# A nanobody against a DUF2218 domain, mutation by mutation

A tryptophan sits in a loop between a helix and a strand of the target, a DUF2218 domain-containing protein from Gammaproteobacteria. Around it lie a mix of nonpolar and charged side chains, several of them acidic.

Target sequence: MTLSATAHVVTATPARYINRLCKHFAHRVPVSHDEQQGRIEFDLGLGLLRAEGDGLTLAVESATPEGLERLKEIVGSHFVRVAWQEELDLEWSA

Starting nanobody: QVQLVESGGGVVQAGGSLRLSCAASGSNFRIVVWAWYRQAPGNVRRLVAAISAEDGRTNYEDSVRGRFTISRDNAENTVSLQMNSLKPEDTAIYYCNVAYVEGDRQRIRNSWGQGTQVTVSS

Backbone model:
């Protein structure tokens, strides 16, 4: 059984953030990415990034509620560290 | 919501130093990243420096690297910017910004201070 959560961030530079976030993790876990999407294979599950609409959609998947909460924290906190923009509002769906 | 109060601005001669401070207050929040931005007359607001609250990793605009130092105090919920070797082109309104996690839904937002003027005279 796979649990998931998503969040969407309005940004004019989704490709930049995909690149920065994916490169940060690439030295530790399997990662693939281009300007439109990213996939990060954590021990706890999956991180997915997609440029769409007016910004960037982040998604996390895990087999356990504890893993899901941990991935939201990992992906969310690292996103903020690379995404210095004037307006920031990110809320997870679950 | 997190409220921010900046202090430490002023007028200083070129080559001098200033230290800016910013304190955060509010309830039910956890700080993730502190940042200082600045806005010179006729220009857009731009990032100067940022620091991760958790591990202290920093990032600096190229023009201030080696002259400015950002630091934080997690116990006091404050961030500081030590500005050395100041130049006239550093003249700007400096704004504190914090990115924080709010509430049990893990919403991440930022807040801005009101700004503090730094003027560097020749």
């Amino acid at each position: 059984m796979t649990l998931s959560a998503t969040a969407h961030v309005v940004t004019a530079t989704p490709a930049r953030y995909i690149n920065r976030l994916c490169k940060h993790f690439a030295h530790r876990v399997p990662v693939s990415h281009d300007e439109q999407q990213g996939r990060i294979e954590f021990d706890l599950g999956l991180g997915l990034l997609r440029a769409e609409g007016d910004g960037l959609t982040l998604a996390v998947e895990s087999a356990t509620p504890e893993g899901l909460e941990r991935l939201k924290e990992i992906v969310g906190s690292h996103f903020v560290r690379v995404a210095w923009q004037e307006e920031l509002d990110l809320e997870w769906s679950a | 919501q997190v409220q921010l109060v900046e202090s430490g601005g002023g007028v200083v001669q070129a080559g001098g130093s200033l230290r800016l401070s910013c304190a955060a207050s509010g309830s039910n929040f956890r700080i993730v990243v502190w940042a200082w931005y600045r806005q010179a007359p006729g220009n857009v607001r731009r990032l100067v420096a940022a620091i991760s609250a958790e591990d202290g990793r920093t990032n600096y605009e190229d023009s201030v690297r080696g002259r400015f130092t950002i630091s934080r105090d997690n116990a006091e919920n404050t961030v500081s910017l030590q500005m050395n070797s100041l130049k006239p082109e550093d003249t700007a309104i400096y704004y504190c910004n914090v990115a924080y996690v709010e509430g049990d839904r893990q919403r991440i937002r930022n807040s801005w201070g009101q700004g503090t003027q730094v003027t560097v005279s020749s």

Numbering runs sequentially along each chain, without an antibody scheme. Every structure and every change in binding described here is computed, not measured.

That tryptophan is the target's W84. The starting nanobody meets it with the framework and CDR2, while CDR1 lies against the helix and CDR3 follows the target's L88–E91 strand. Mutations are always in the nanobody, and each variant is compared with the parent, the best design up to that point.

## 1. V33D + N59R + R107V

In the parent, V33 touches the target's V80 and R81, N59 touches its W84, and R107 forms a salt bridge with its D89. Predicted binding is reduced. The nanobody shifts, and although D33 pairs with target R81, R59 finds no steady partner and V107 retains only a contact with target E91. The new salt bridge may not repay those losses.

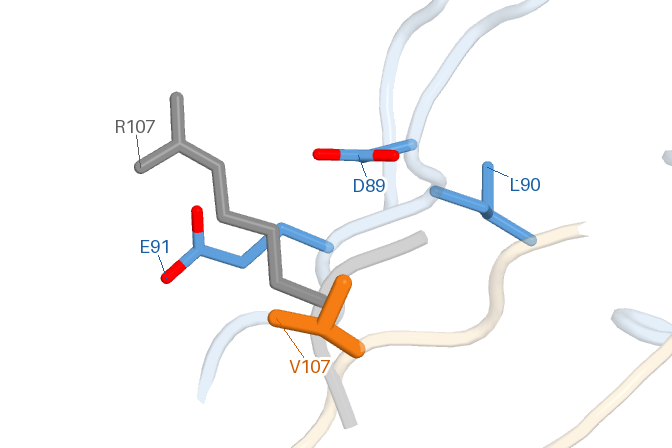
R107V beside target D89, L90 and E91, with the old side chain gray, the new one orange and target residues blue. Only one of the repeated predictions is pictured each time, with dashes for its possible hydrogen bonds; some don't hold up in repeat predictions, and the text doesn't count them.

## 2. A99S + R107T

Both positions are in CDR3, where A99 grazes the target's V80 and L88 and R107 meets its D89 and E91. Computed binding goes down sharply. No reliable placement of the nanobody emerges, so there are no new contacts to read. Removing a positive charge beside acidic residues is a plausible cause.

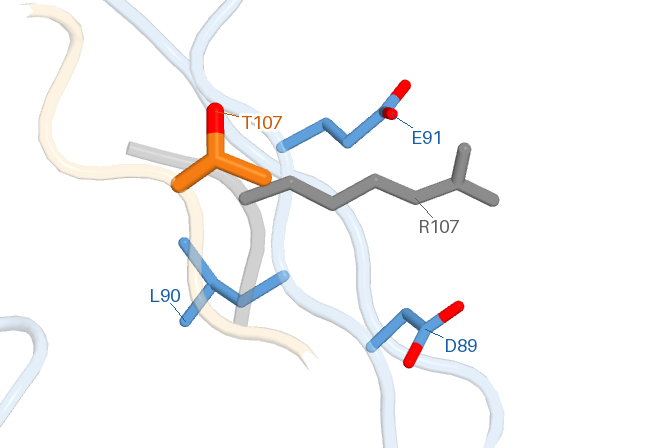
R107T near target D89, L90 and E91.

## 3. R57K + N59G

In CDR2, R57 sits near the like-charged target R81, and N59 rests on target W84. The variant scores far below the parent, and its placement is uncertain. Lysine keeps the positive charge, while glycine removes a side chain from the tryptophan's surroundings and may loosen the backbone.

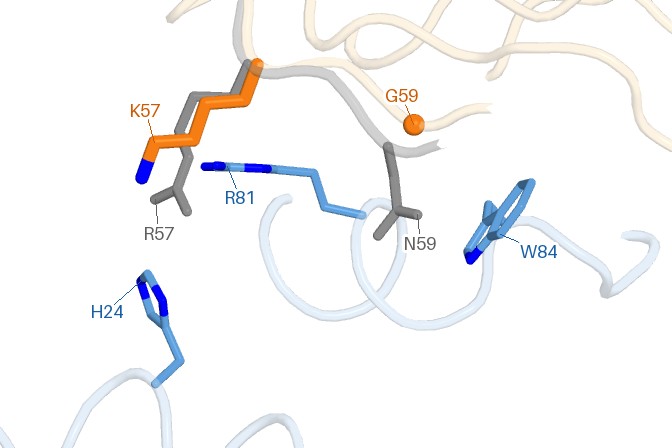
R57K + N59G with target H24, R81 and W84.

## 4. V32L + Q106W + N110G

V32 contacts the target's S77 and V80, Q106 hydrogen-bonds to its E69, and N110 bonds to its backbone at Q85, E86 and L88. Predicted binding is essentially unchanged, and the parent stays.

The nanobody repositions. W106 spreads over the target helix from E73 to V80 and makes a backbone hydrogen bond with target L90. L32 still touches target V80, but G110 only brushes target E87. Gains at 106 may be cancelling losses elsewhere.

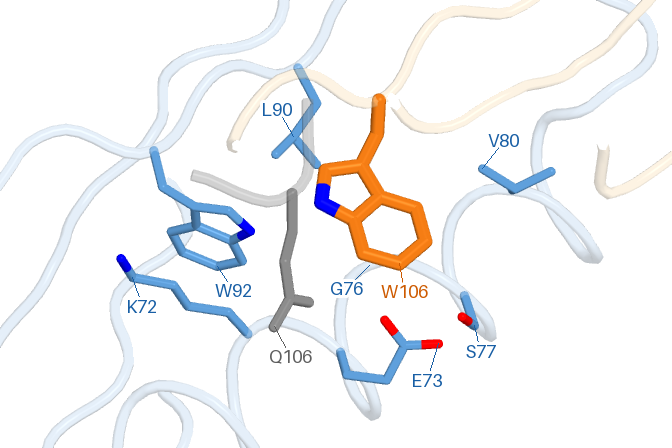
Q106W among target E73, G76, S77, V80 and L90, with the parent overlaid on the variant's pose.

## 5. R107Y + N110R

These mutations replace R107, the partner of target D89, and N110, which bonds to the backbone of the target's loop. The variant is predicted to bind much worse and has no dependable pose. An arginine at 110 might seem suited to this acidic region, but it may not reproduce the short asparagine's hydrogen bonds.

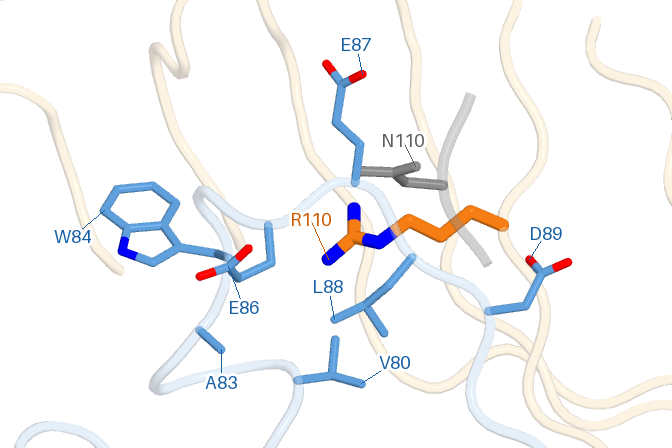
N110R near target W84, E86, E87 and L88.

## 6. A99S + Q106F + N110F

A99 lies lightly against target V80 and L88, Q106 bonds to target E69, and N110 holds the target's loop backbone. Predicted binding is improved, and this variant becomes the parent.

The pose shifts. F106 lies across the target's E73, G76, S77, V80, L90 and W92, and its backbone bonds to L90. Glycine has no side chain, so target G76 probably leaves room for a flat ring. S99 hydrogen-bonds to the backbone of target W84, while F110 covers target Q85 to E87 and makes a backbone bond with E87. The credit cannot be divided among the three mutations.

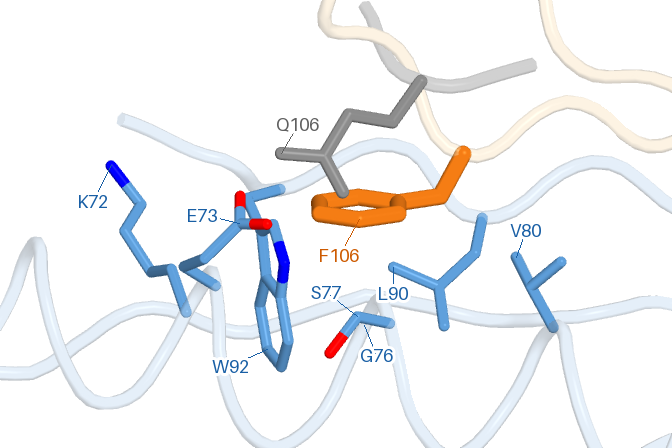
Q106F among target E73, G76, V80, L90 and W92, with the parent overlaid on the variant's pose.

## 7. V33A + F110T

In the new pose, V33 touches target W84 and F110 lies along target Q85 to E87. Computed binding falls steeply, with no trustworthy arrangement of the complex. Both side chains shrink, and threonine in particular may be too short and polar to cover the loop.

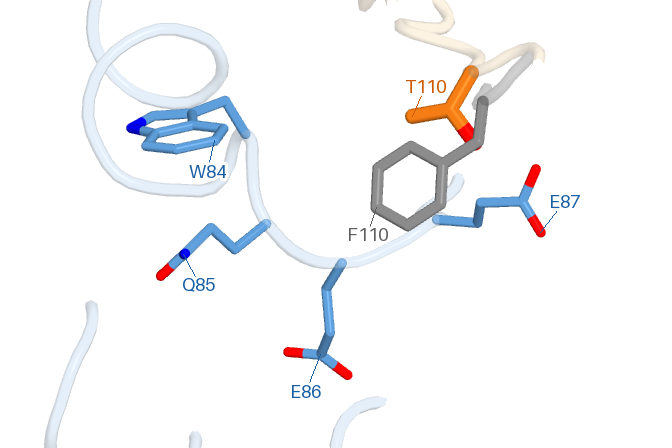
F110T beside target W84, Q85, E86 and E87.

## 8. R107Y + I108A

R107 leans on target D89. Its neighbor I108 nestles among the target's V80, A83 and W84 and bonds backbone to backbone with its L88. The pair scores well below the parent, and the nanobody cannot be placed reliably. Alanine would probably leave that nonpolar patch underfilled.

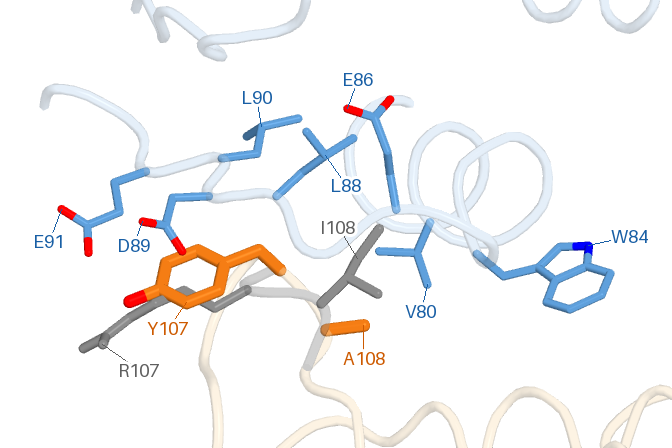
R107Y + I108A with target V80, W84, L88, D89 and E91.

## 9. F106K + F110N

F106 covers the target's helix and adjoining strand, and F110 covers its loop. Predicted binding is greatly reduced, and the pose is unresolved. Lysine is probably a poor substitute for a ring against target V80 and L90. Asparagine served at 110 in the starting design, but in a different pose.

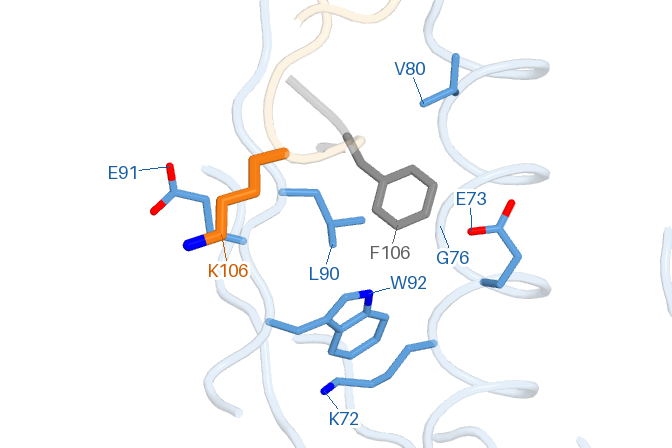
F106K near target E73, G76, V80, L90 and W92.

## 10. V33P + R107L + I108F

V33 and I108 both touch target W84, and R107 touches target D89. The variant is predicted to bind far worse, with no clear docking position. Proline could distort CDR1, leucine removes a charge, and phenylalanine may be too bulky for the space isoleucine fills.

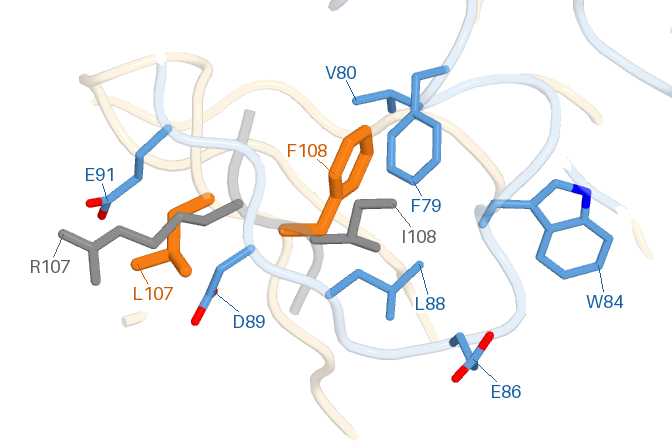
R107L + I108F with target V80, W84, L88 and D89.

## 11. V33A + E54W

V33 contacts target W84, while E54 in CDR2 forms a salt bridge with target R81. Computed binding goes up, and both mutations are carried forward.

A33 still touches target W84, and the nanobody's V32 now joins it. W54 rests against the target's H24 and R81. An aromatic face can stack on arginine, which may be worth more than an exposed salt bridge. Since A33 is tolerated here, F110T becomes the likelier cause of the drop in variant 7.

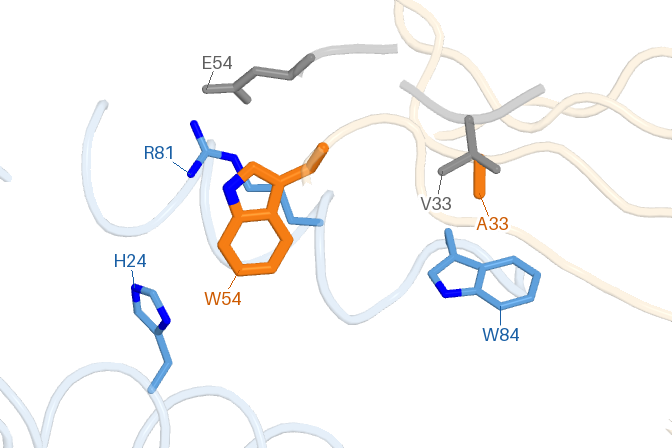
V33A + E54W with target H24, R81 and W84.

## 12. R30Y + G103T + R107T

R30 and G103 have no steady target contacts, whereas R107 touches target D89 and forms a salt bridge with target E91. This variant scores far below the parent. Y30 only skims target V80, T103 has no lasting partner, and T107 hydrogen-bonds to target D89. Losing the salt bridge may explain the drop, though replacing a glycine could also strain CDR3.

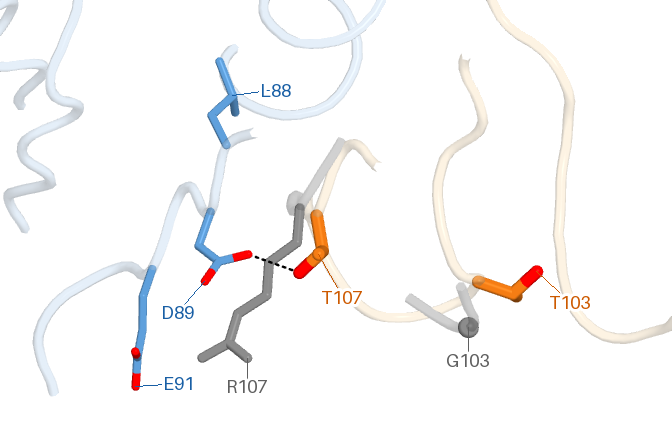
G103T + R107T with target L88, D89 and E91.

## 13. W54E + F106W + F110T

W54 meets target H24 and R81, F106 spans the target's helix and strand, and F110 lines its loop. Predicted binding drops heavily, and no convincing complex forms. Tryptophan fitted at 106 in variant 4, so suspicion falls more on losing the rings at 54 and 110.

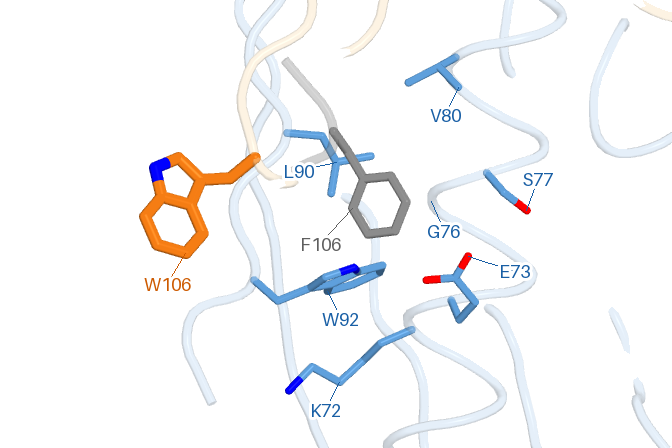
F106W among target E73, G76, V80, L90 and W92.

## 14. S99A + V101I

S99 bonds to the backbone of target W84, and V101 touches target V80. Computed binding goes down a long way. A99 still touches the tryptophan but lacks the hydroxyl for that bond, and I101, although larger, hardly reaches target V80. The nanobody's R109 also loses its salt bridge to target D89, and F110 its bond to target E87. These small changes may unseat much of CDR3.

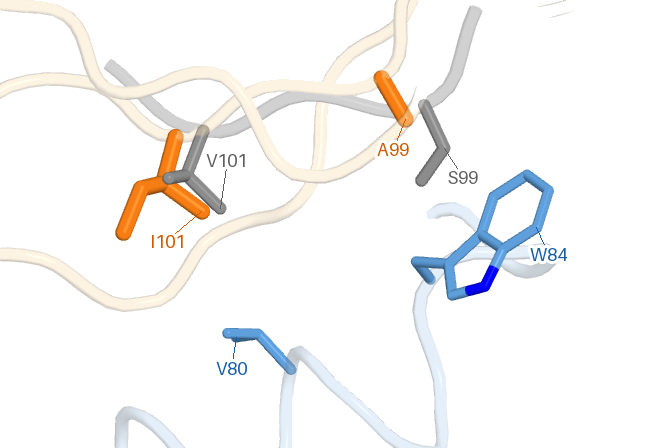
S99A + V101I with target V80 and W84.

## 15. A50T + I108G

A50 and I108 both contact target W84, and I108 also meets target V80 and A83. The variant is predicted to bind much worse, and its pose is in doubt. Threonine may crowd the tryptophan, while glycine strips away a nonpolar side chain and could loosen the backbone pairing with target L88.

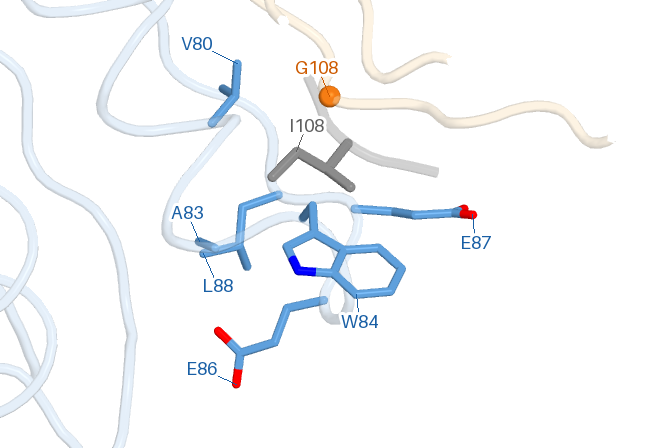
I108G near target V80, A83, W84 and L88.

## 16. A33F + F106S + R109N

A33 sits against target W84, F106 covers the target helix, and R109 pairs with target D89. Predicted binding is strongly reduced, with no settled pose. Crowding at 33, lost nonpolar surface at 106 and lost charge at 109 could each contribute.

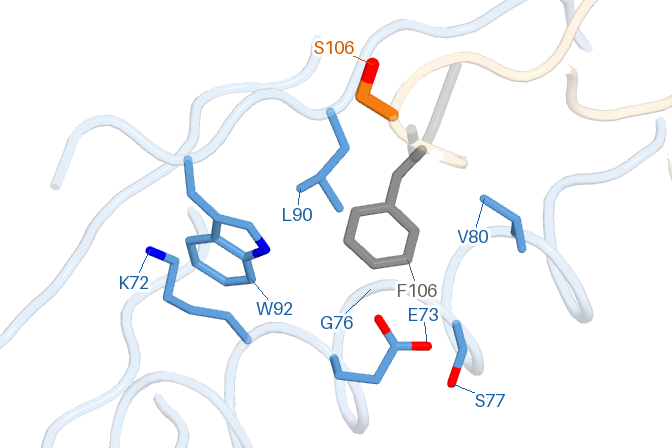
F106S near target E73, G76, V80, L90 and W92.

## 17. S99D + F106M + I108L

S99 and I108 adjoin target W84, and F106 lies by target G76 and L90. The variant scores far below the parent and cannot be positioned with confidence. Methionine and leucine stay nonpolar but differ in shape, and aspartate would bring a negative charge into a probably sheltered spot.

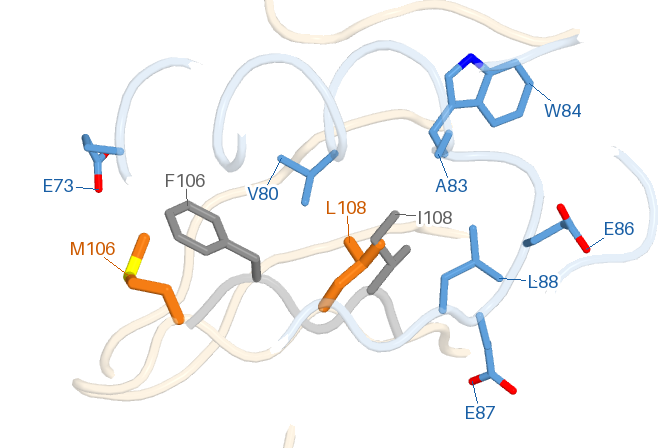
F106M + I108L with target E73, V80, A83, W84 and L88.

## 18. R105T + F110L

R105 has no steady target partner in this parent, and F110 runs along target Q85 to E87. Predicted binding is improved, making this the new parent.

T105 likewise stays clear of the target. L110 keeps the loop contacts and the backbone bond to target E87, so a ring is not essential here. The nanobody's A35 replaces V32 against target W84. These small differences do not clearly explain the gain.

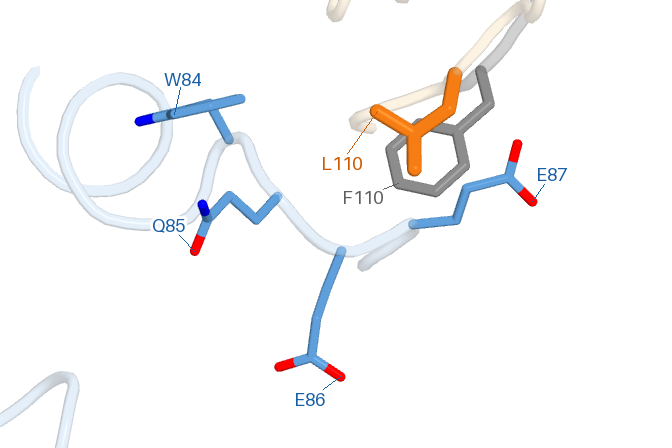
F110L beside target W84, Q85, E86 and E87.

## 19. V32S + I108L

V32 touches target V80, as does I108, which also meets target A83 and W84. Computed binding goes down markedly, and the placement becomes unreliable. Serine weakens a nonpolar contact, and leucine, branching farther from the backbone than isoleucine, may fit poorly. Neither effect is isolated.

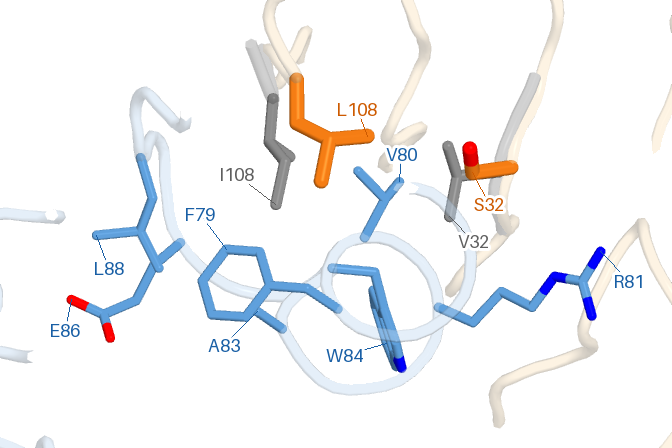
V32S + I108L with target V80, A83, W84 and L88.

## The resulting design

Variant 18 is the best overall. It carries V33A + E54W + A99S + R105T + Q106F + N110L, has a confidently modelled interface, and is predicted to bind far better than the start.

Final nanobody: QVQLVESGGGVVQAGGSLRLSCAASGSNFRIVAWAWYRQAPGNVRRLVAAISAWDGRTNYEDSVRGRFTISRDNAENTVSLQMNSLKPEDTAIYYCNVSYVEGDTFRIRLSWGQGTQVTVSS

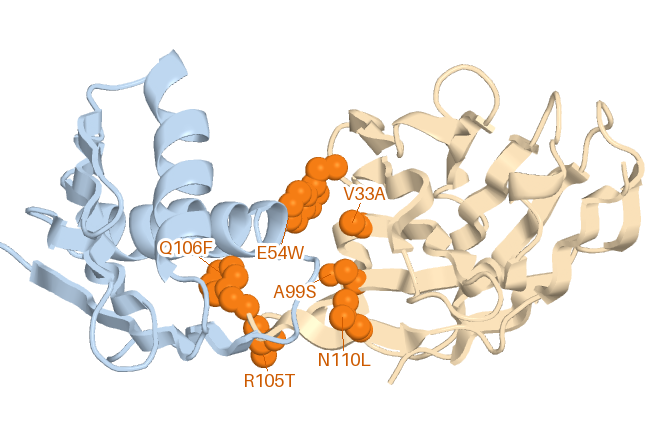
The whole final complex, with the target pale blue, the nanobody pale orange and side chains that differ from the start as orange spheres.

## What this target wants

The predictions favor surrounding target W84 with small side chains: alanines at nanobody positions 33, 35 and 50, and a serine at 99 that bonds to the tryptophan's backbone. Valines at 32 and 101 cover target V80, and a tryptophan at 54 lies against target R81.

CDR3 carries much of the interface. The favored pattern is phenylalanine at 106 over the target's G76, V80 and L90, isoleucine at 108 against its V80, A83 and W84, and a sizable nonpolar residue, preferably leucine, at 110 along its loop. The backbone at 106 and 108 pairs with the target strand, while arginines at 107 and 109 meet target E91 and D89.

The predictions argue against replacing R107 or I108, since every such variant scores below its parent, and against trading the nonpolar side chains at 106 and 110 for polar ones. Because mutations always come in groups here, these preferences are inferences about single positions, and they still need experimental testing.